# Reviewing minibinder variants against a spore coat protein

The target was a spore coat protein from Bacillaceae.

Target sequence: MTKNLGTHEALELHEYLVFKNITLTKSATMSKLVQDGELKTILEQDAEMGVRHIETLQQFIANRGMQQ

Starting binder sequence: SGEEKREVAREAREQIESLEEIRRLGPFNPEGVREAAEDFEQSLEILRFLARRLDEDDDLDDDRRRELAELIEMAAEFIERLLEILRSMARAQ

All structures, and all judgments of whether a swap helped, hurt or preserved binding, were computed rather than measured.

## 1. L to I at position 47

With L to I at position 47 in the binder, predicted affinity fell. The leucine, in helix 2, had only grazed target V18 and N21, yet the variant could not be placed reliably. Isoleucine branches closer to the backbone and may have suited the helix less well.

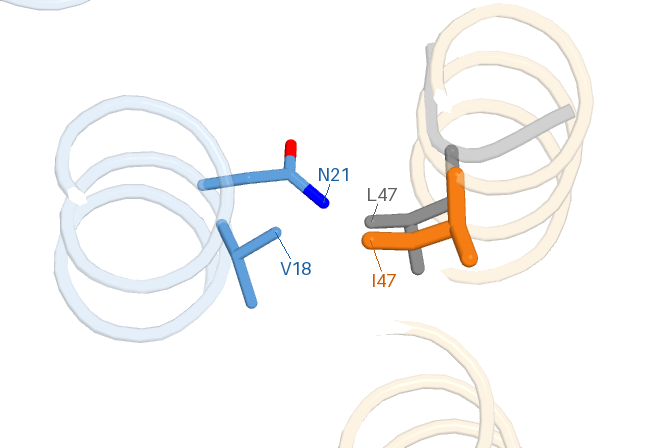
L to I at position 47, with the old side chain gray, the new one orange, and target V18 and N21 blue. In every panel, a dashed line is a polar contact in that particular model; the text counts only contacts that most of the models share.

## 2. I to H at position 79

With I to H at position 79 applied, modelled binding was enhanced. Isoleucine in helix 3 had rested against target T25. Histidine kept that contact and added a hydrogen bond, probably a better match for threonine's hydroxyl. This variant became the parent sequence.

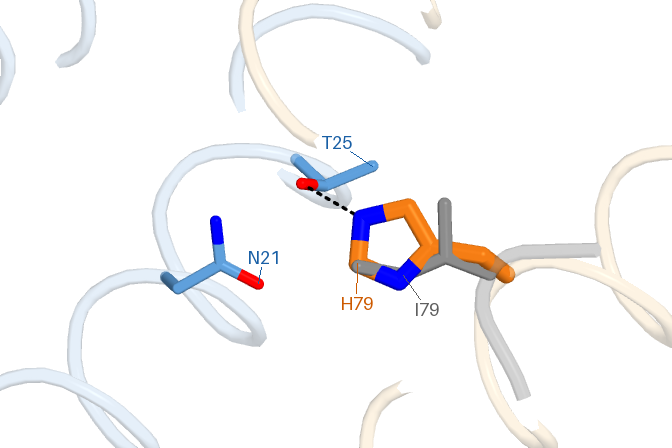
I to H at position 79, beside target N21 and T25.

## 3. Q to A at position 15

The computed verdict on Q to A at position 15 was reduced binding. Glutamine in helix 1 had touched target I22 and hydrogen-bonded to target K26. Alanine still met K26, but its side chain cannot hydrogen-bond, a likely reason for the decline. Glutamine stayed.

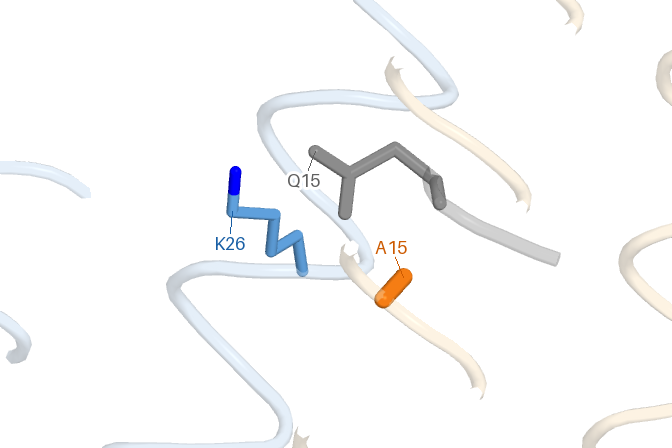
Q to A at position 15 near target K26, with the old binder overlaid on the new pose.

## 4. K to R at position 5, N to L at position 29

Per the model, binding after K to R at position 5 and N to L at position 29 dropped far below that of the parent sequence. Binder K5, in helix 1, had brushed target E15, and the loop residue N29 had brushed target L33 and Q35. No dependable pose emerged, and such faint contacts did not explain the loss.

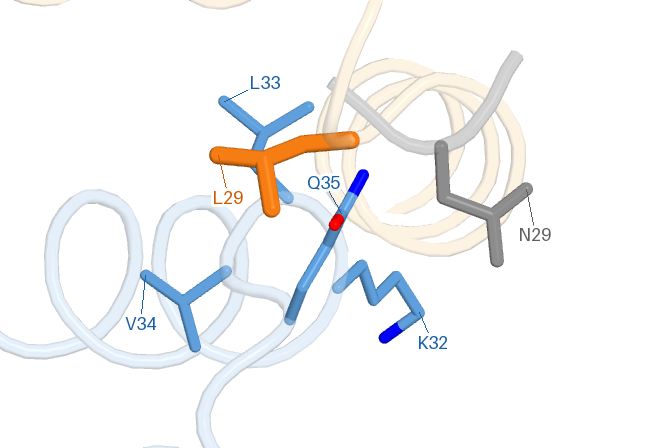
N to L at position 29, overlaid on the earlier pose near target K32, L33, V34 and Q35.

## 5. E to Y at position 4

The model said E to Y at position 4 weakened the interface. Glutamate in helix 1 had lacked a steady partner, whereas tyrosine lay against target E15, Y16 and F19. However, binder Q15 and S18 lost their hydrogen bonds to target K26, which may have outweighed the new packing. The swap was set aside.

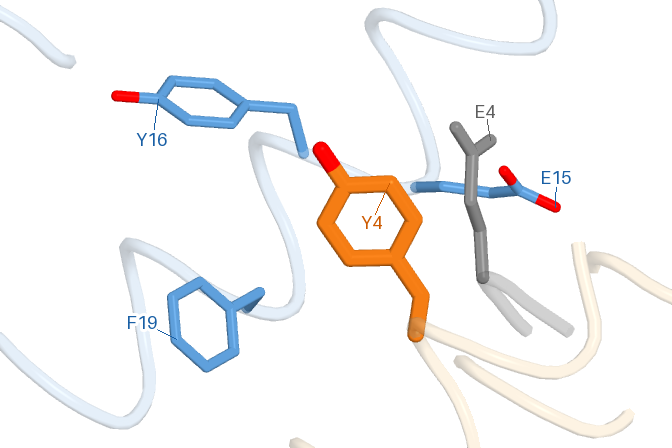
E to Y at position 4 near target E15, Y16 and F19, with the old binder overlaid on the new pose.

## 6. K to Q at position 5, Q to S at position 15

When K to Q at position 5 and Q to S at position 15 went into helix 1, predicted affinity held. Position 5 still only skimmed target E15. Serine kept the hydrogen bond to target K26, suggesting that a small polar group could serve at position 15. Neither swap was carried forward.

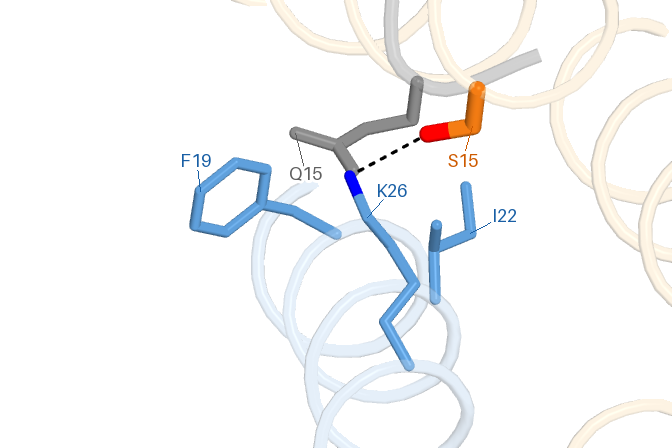
Q to S at position 15, with target F19, I22 and K26.

## 7. K to E at position 5, E to K at position 11

With K to E at position 5 and E to K at position 11, expected binding was sharply reduced. The original helix 1 residues had lain near target E15 and against target F19, respectively, and the variant found no convincing pose. The reversals may have brought like charges near target E15 and K26, but their effects were not separated.

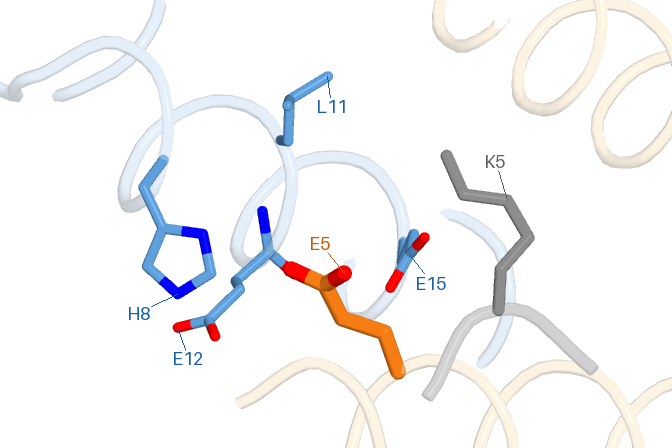
K to E at position 5, overlaid on the earlier pose near target H8, L11, E12 and E15.

## 8. L to T at position 25, L to I at position 86

The prediction for L to T at position 25 and L to I at position 86 was essentially unchanged binding. Threonine in helix 1 gave up contact with target M30. In helix 3, packing against target T29 and L33 dwindled to a light touch on L33. These contacts seemed dispensable, and the parent sequence stood.

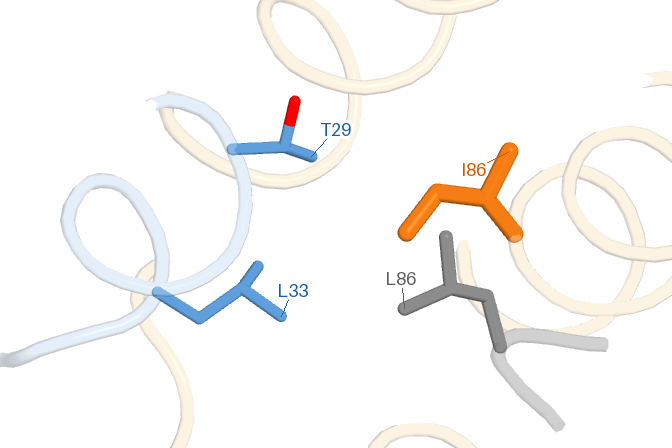
L to I at position 86, beside target T29 and L33.

## 9. I to Y at position 22, F to S at position 49

Modelled binding after I to Y at position 22 and F to S at position 49 moved steeply downward, with no trustworthy pose. Binder I22, in helix 1, had scarcely reached target L33, while F49, in helix 2, had covered target Q58, I61 and A62. Crowding by tyrosine or loss of the phenyl ring could have been responsible.

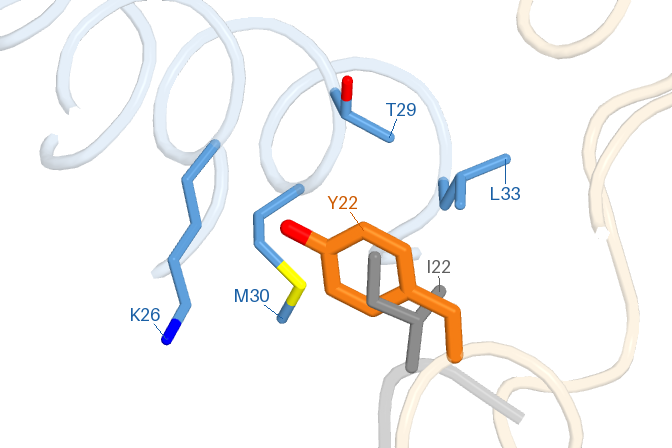
I to Y at position 22, among target K26, T29, M30 and L33.

## 10. L to I at position 47, F to M at position 78

The model indicated that L to I at position 47 with F to M at position 78 greatly weakened the interface, leaving the pose uncertain. Binder L47 had grazed target N21, and F78, in helix 3, had pressed against target I22, T25 and K26. The position 47 swap had already hurt the starting design, and losing the ring may have compounded that.

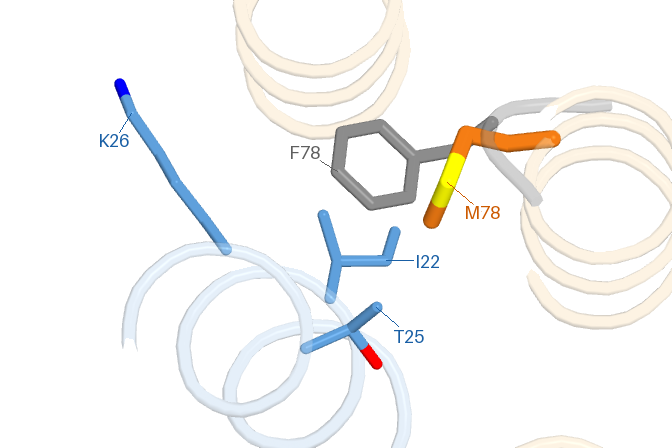
F to M at position 78, with target I22, T25 and K26.

## 11. E to D at position 35, I to K at position 46

Putting E to D at position 35 and I to K at position 46 into helix 2 made predicted affinity plunge. Binder E35 had leaned on target K32, and binder I46 on target I54. The variant had no reliable placement. A charge beside nonpolar I54 was a plausible cause, though the shorter aspartate could also have mattered.

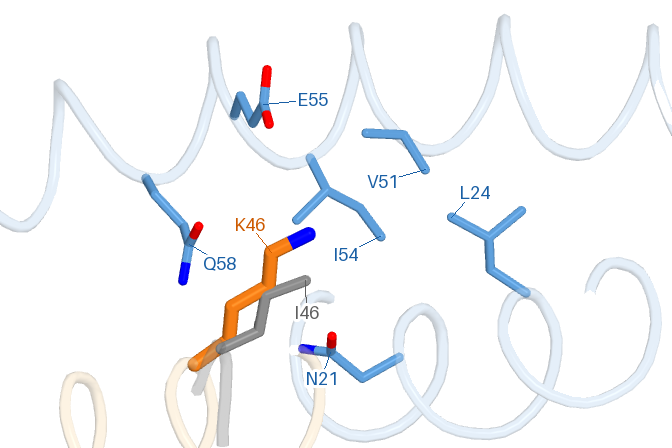
I to K at position 46, near target N21, L24, I54 and Q58.

## 12. E to Y at position 4, L to N at position 50

With E to Y at position 4 and L to N at position 50 applied, computed binding was enhanced. Tyrosine met target E15. In helix 2, leucine had touched target L17 and V18, whereas asparagine kept L17 and hydrogen-bonded to the side chain and backbone of target H14. Since tyrosine alone had hurt the same parent sequence, asparagine probably supplied the gain, at least alongside Y4. Both swaps were kept.

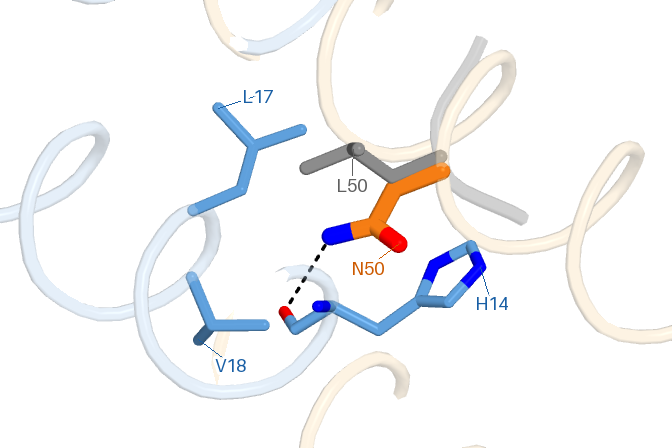
L to N at position 50, beside target H14, L17 and V18.

## 13. E to D at position 14

The model's verdict on E to D at position 14 was little change in binding. Glutamate in helix 1 had just reached target K26, and the shorter aspartate had no lasting contact, so apparently little was at stake. The swap was not retained.

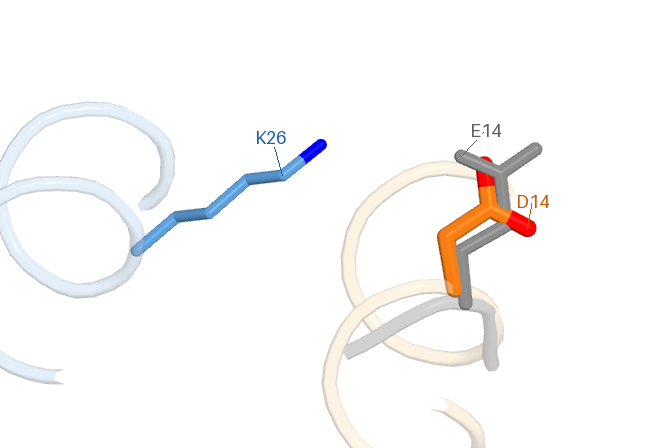
E to D at position 14, near target K26.

## 14. D to V at position 39

Predicted binding after D to V at position 39 moved upward. This helix 2 position traded a salt bridge with target K32 for packing against target L24 and A28. Covering that nonpolar patch was probably worth more than a charge pair competing with water. Valine joined the parent sequence.

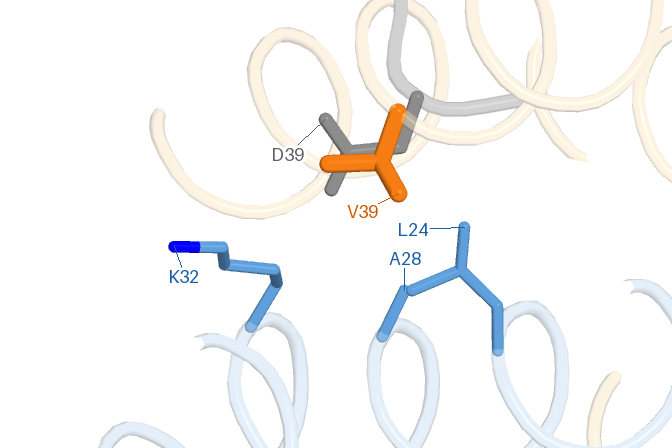
D to V at position 39, with target L24, A28 and K32.

## 15. S to Q at position 43, F to W at position 49

The model said S to Q at position 43 and F to W at position 49, both in helix 2, strengthened the interface. Like serine, glutamine hydrogen-bonded to target N21, but it also reached target L24. Tryptophan kept target Q58 and I61 and exchanged A62 for L17. Either larger side chain may have filled the interface better, and both were carried forward.

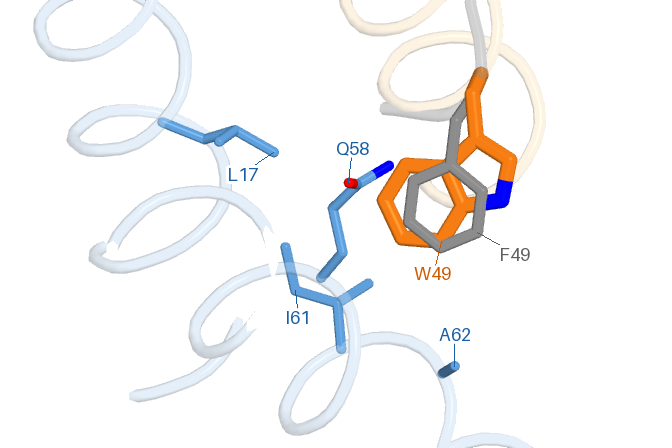
F to W at position 49, among target L17, Q58, I61 and A62.

## 16. E to D at position 11, R to H at position 53

When E to D at position 11 and R to H at position 53 were introduced, expected affinity held. In helix 1, contact with target I22 gave way to a salt bridge with target K26. In helix 2, histidine kept target I61 but lost arginine's packing and backbone hydrogen bond with target A62. Gain and loss may have cancelled, and neither swap was kept.

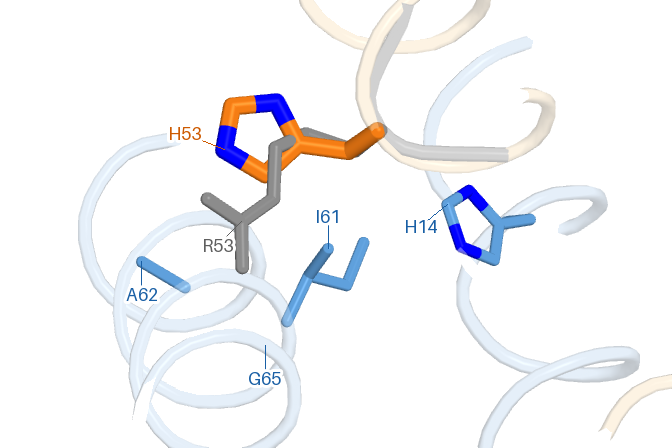
R to H at position 53, near target H14, I61, A62 and G65.

## 17. Q to H at position 43, I to V at position 46

With Q to H at position 43 and I to V at position 46 in helix 2, predicted binding was greatly reduced. Histidine kept target L24 and hydrogen-bonded to target T25, but bonded to target N21 only through its backbone. Valine kept target L17 and I54 and traded Q58 for N21. Elsewhere, binder I22, A36 and V39 lost packing, though the contacts did not clearly explain so large a drop.

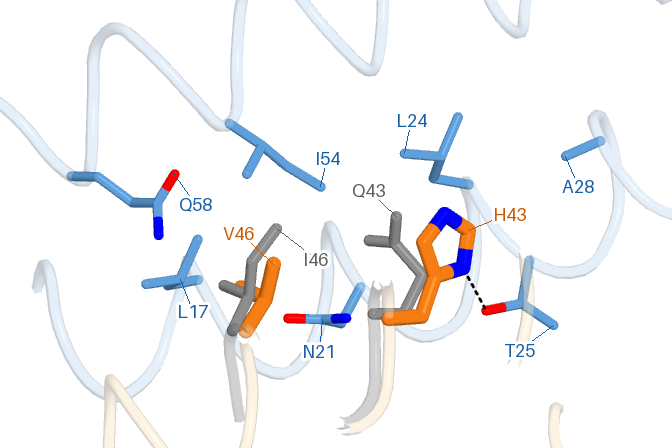
Q to H at position 43 and I to V at position 46, with target L17, N21, L24, T25, I54 and Q58.

## The best design and what the target favored

Variant 15 was the best overall, with far better predicted binding than the start and a confidently modelled interface. It carried Y4, V39, Q43, W49, N50 and H79.

Final sequence: SGEYKREVAREAREQIESLEEIRRLGPFNPEGVREAAEVFEQQLEILRWNARRLDEDDDLDDDRRRELAELIEMAAEFHERLLEILRSMARAQ

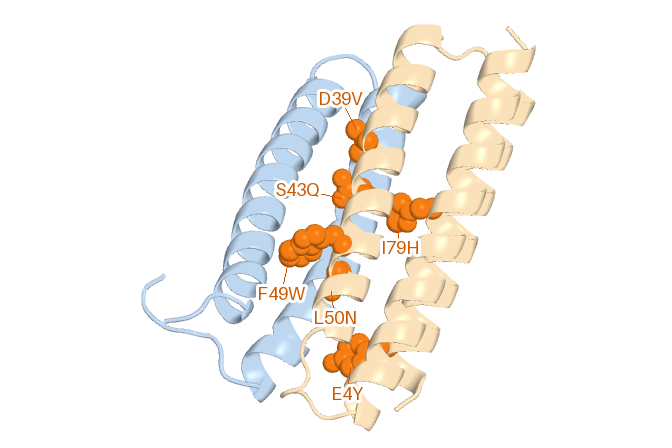
The final complex, with the target pale blue, the binder pale orange and side chains that differ from the start as orange spheres.

The predictions favored nonpolar packing interspersed with neutral hydrogen-bonding groups, much of it on binder helix 2. Packing came from valine at position 39 against target A28, isoleucine at 46 against target I54, a large aromatic at 49 against target L17, Q58 and I61, and phenylalanine at 78 against target I22. The favored polar partners were asparagine at 50 for target H14, glutamine at 43 for target N21, histidine at 79 for target T25, and a hydrogen-bonding side chain at 15 near target I22 and K26.

The predictions disfavored isoleucine at binder position 47, alanine at 15, and tyrosine at 4 without N50. The largest losses came from paired swaps, so charge reversals at 5 and 11, leucine at 29, histidine at 43, lysine or valine at 46, and ring removal at 49 or 78 remained suspects, as did the swaps that accompanied them.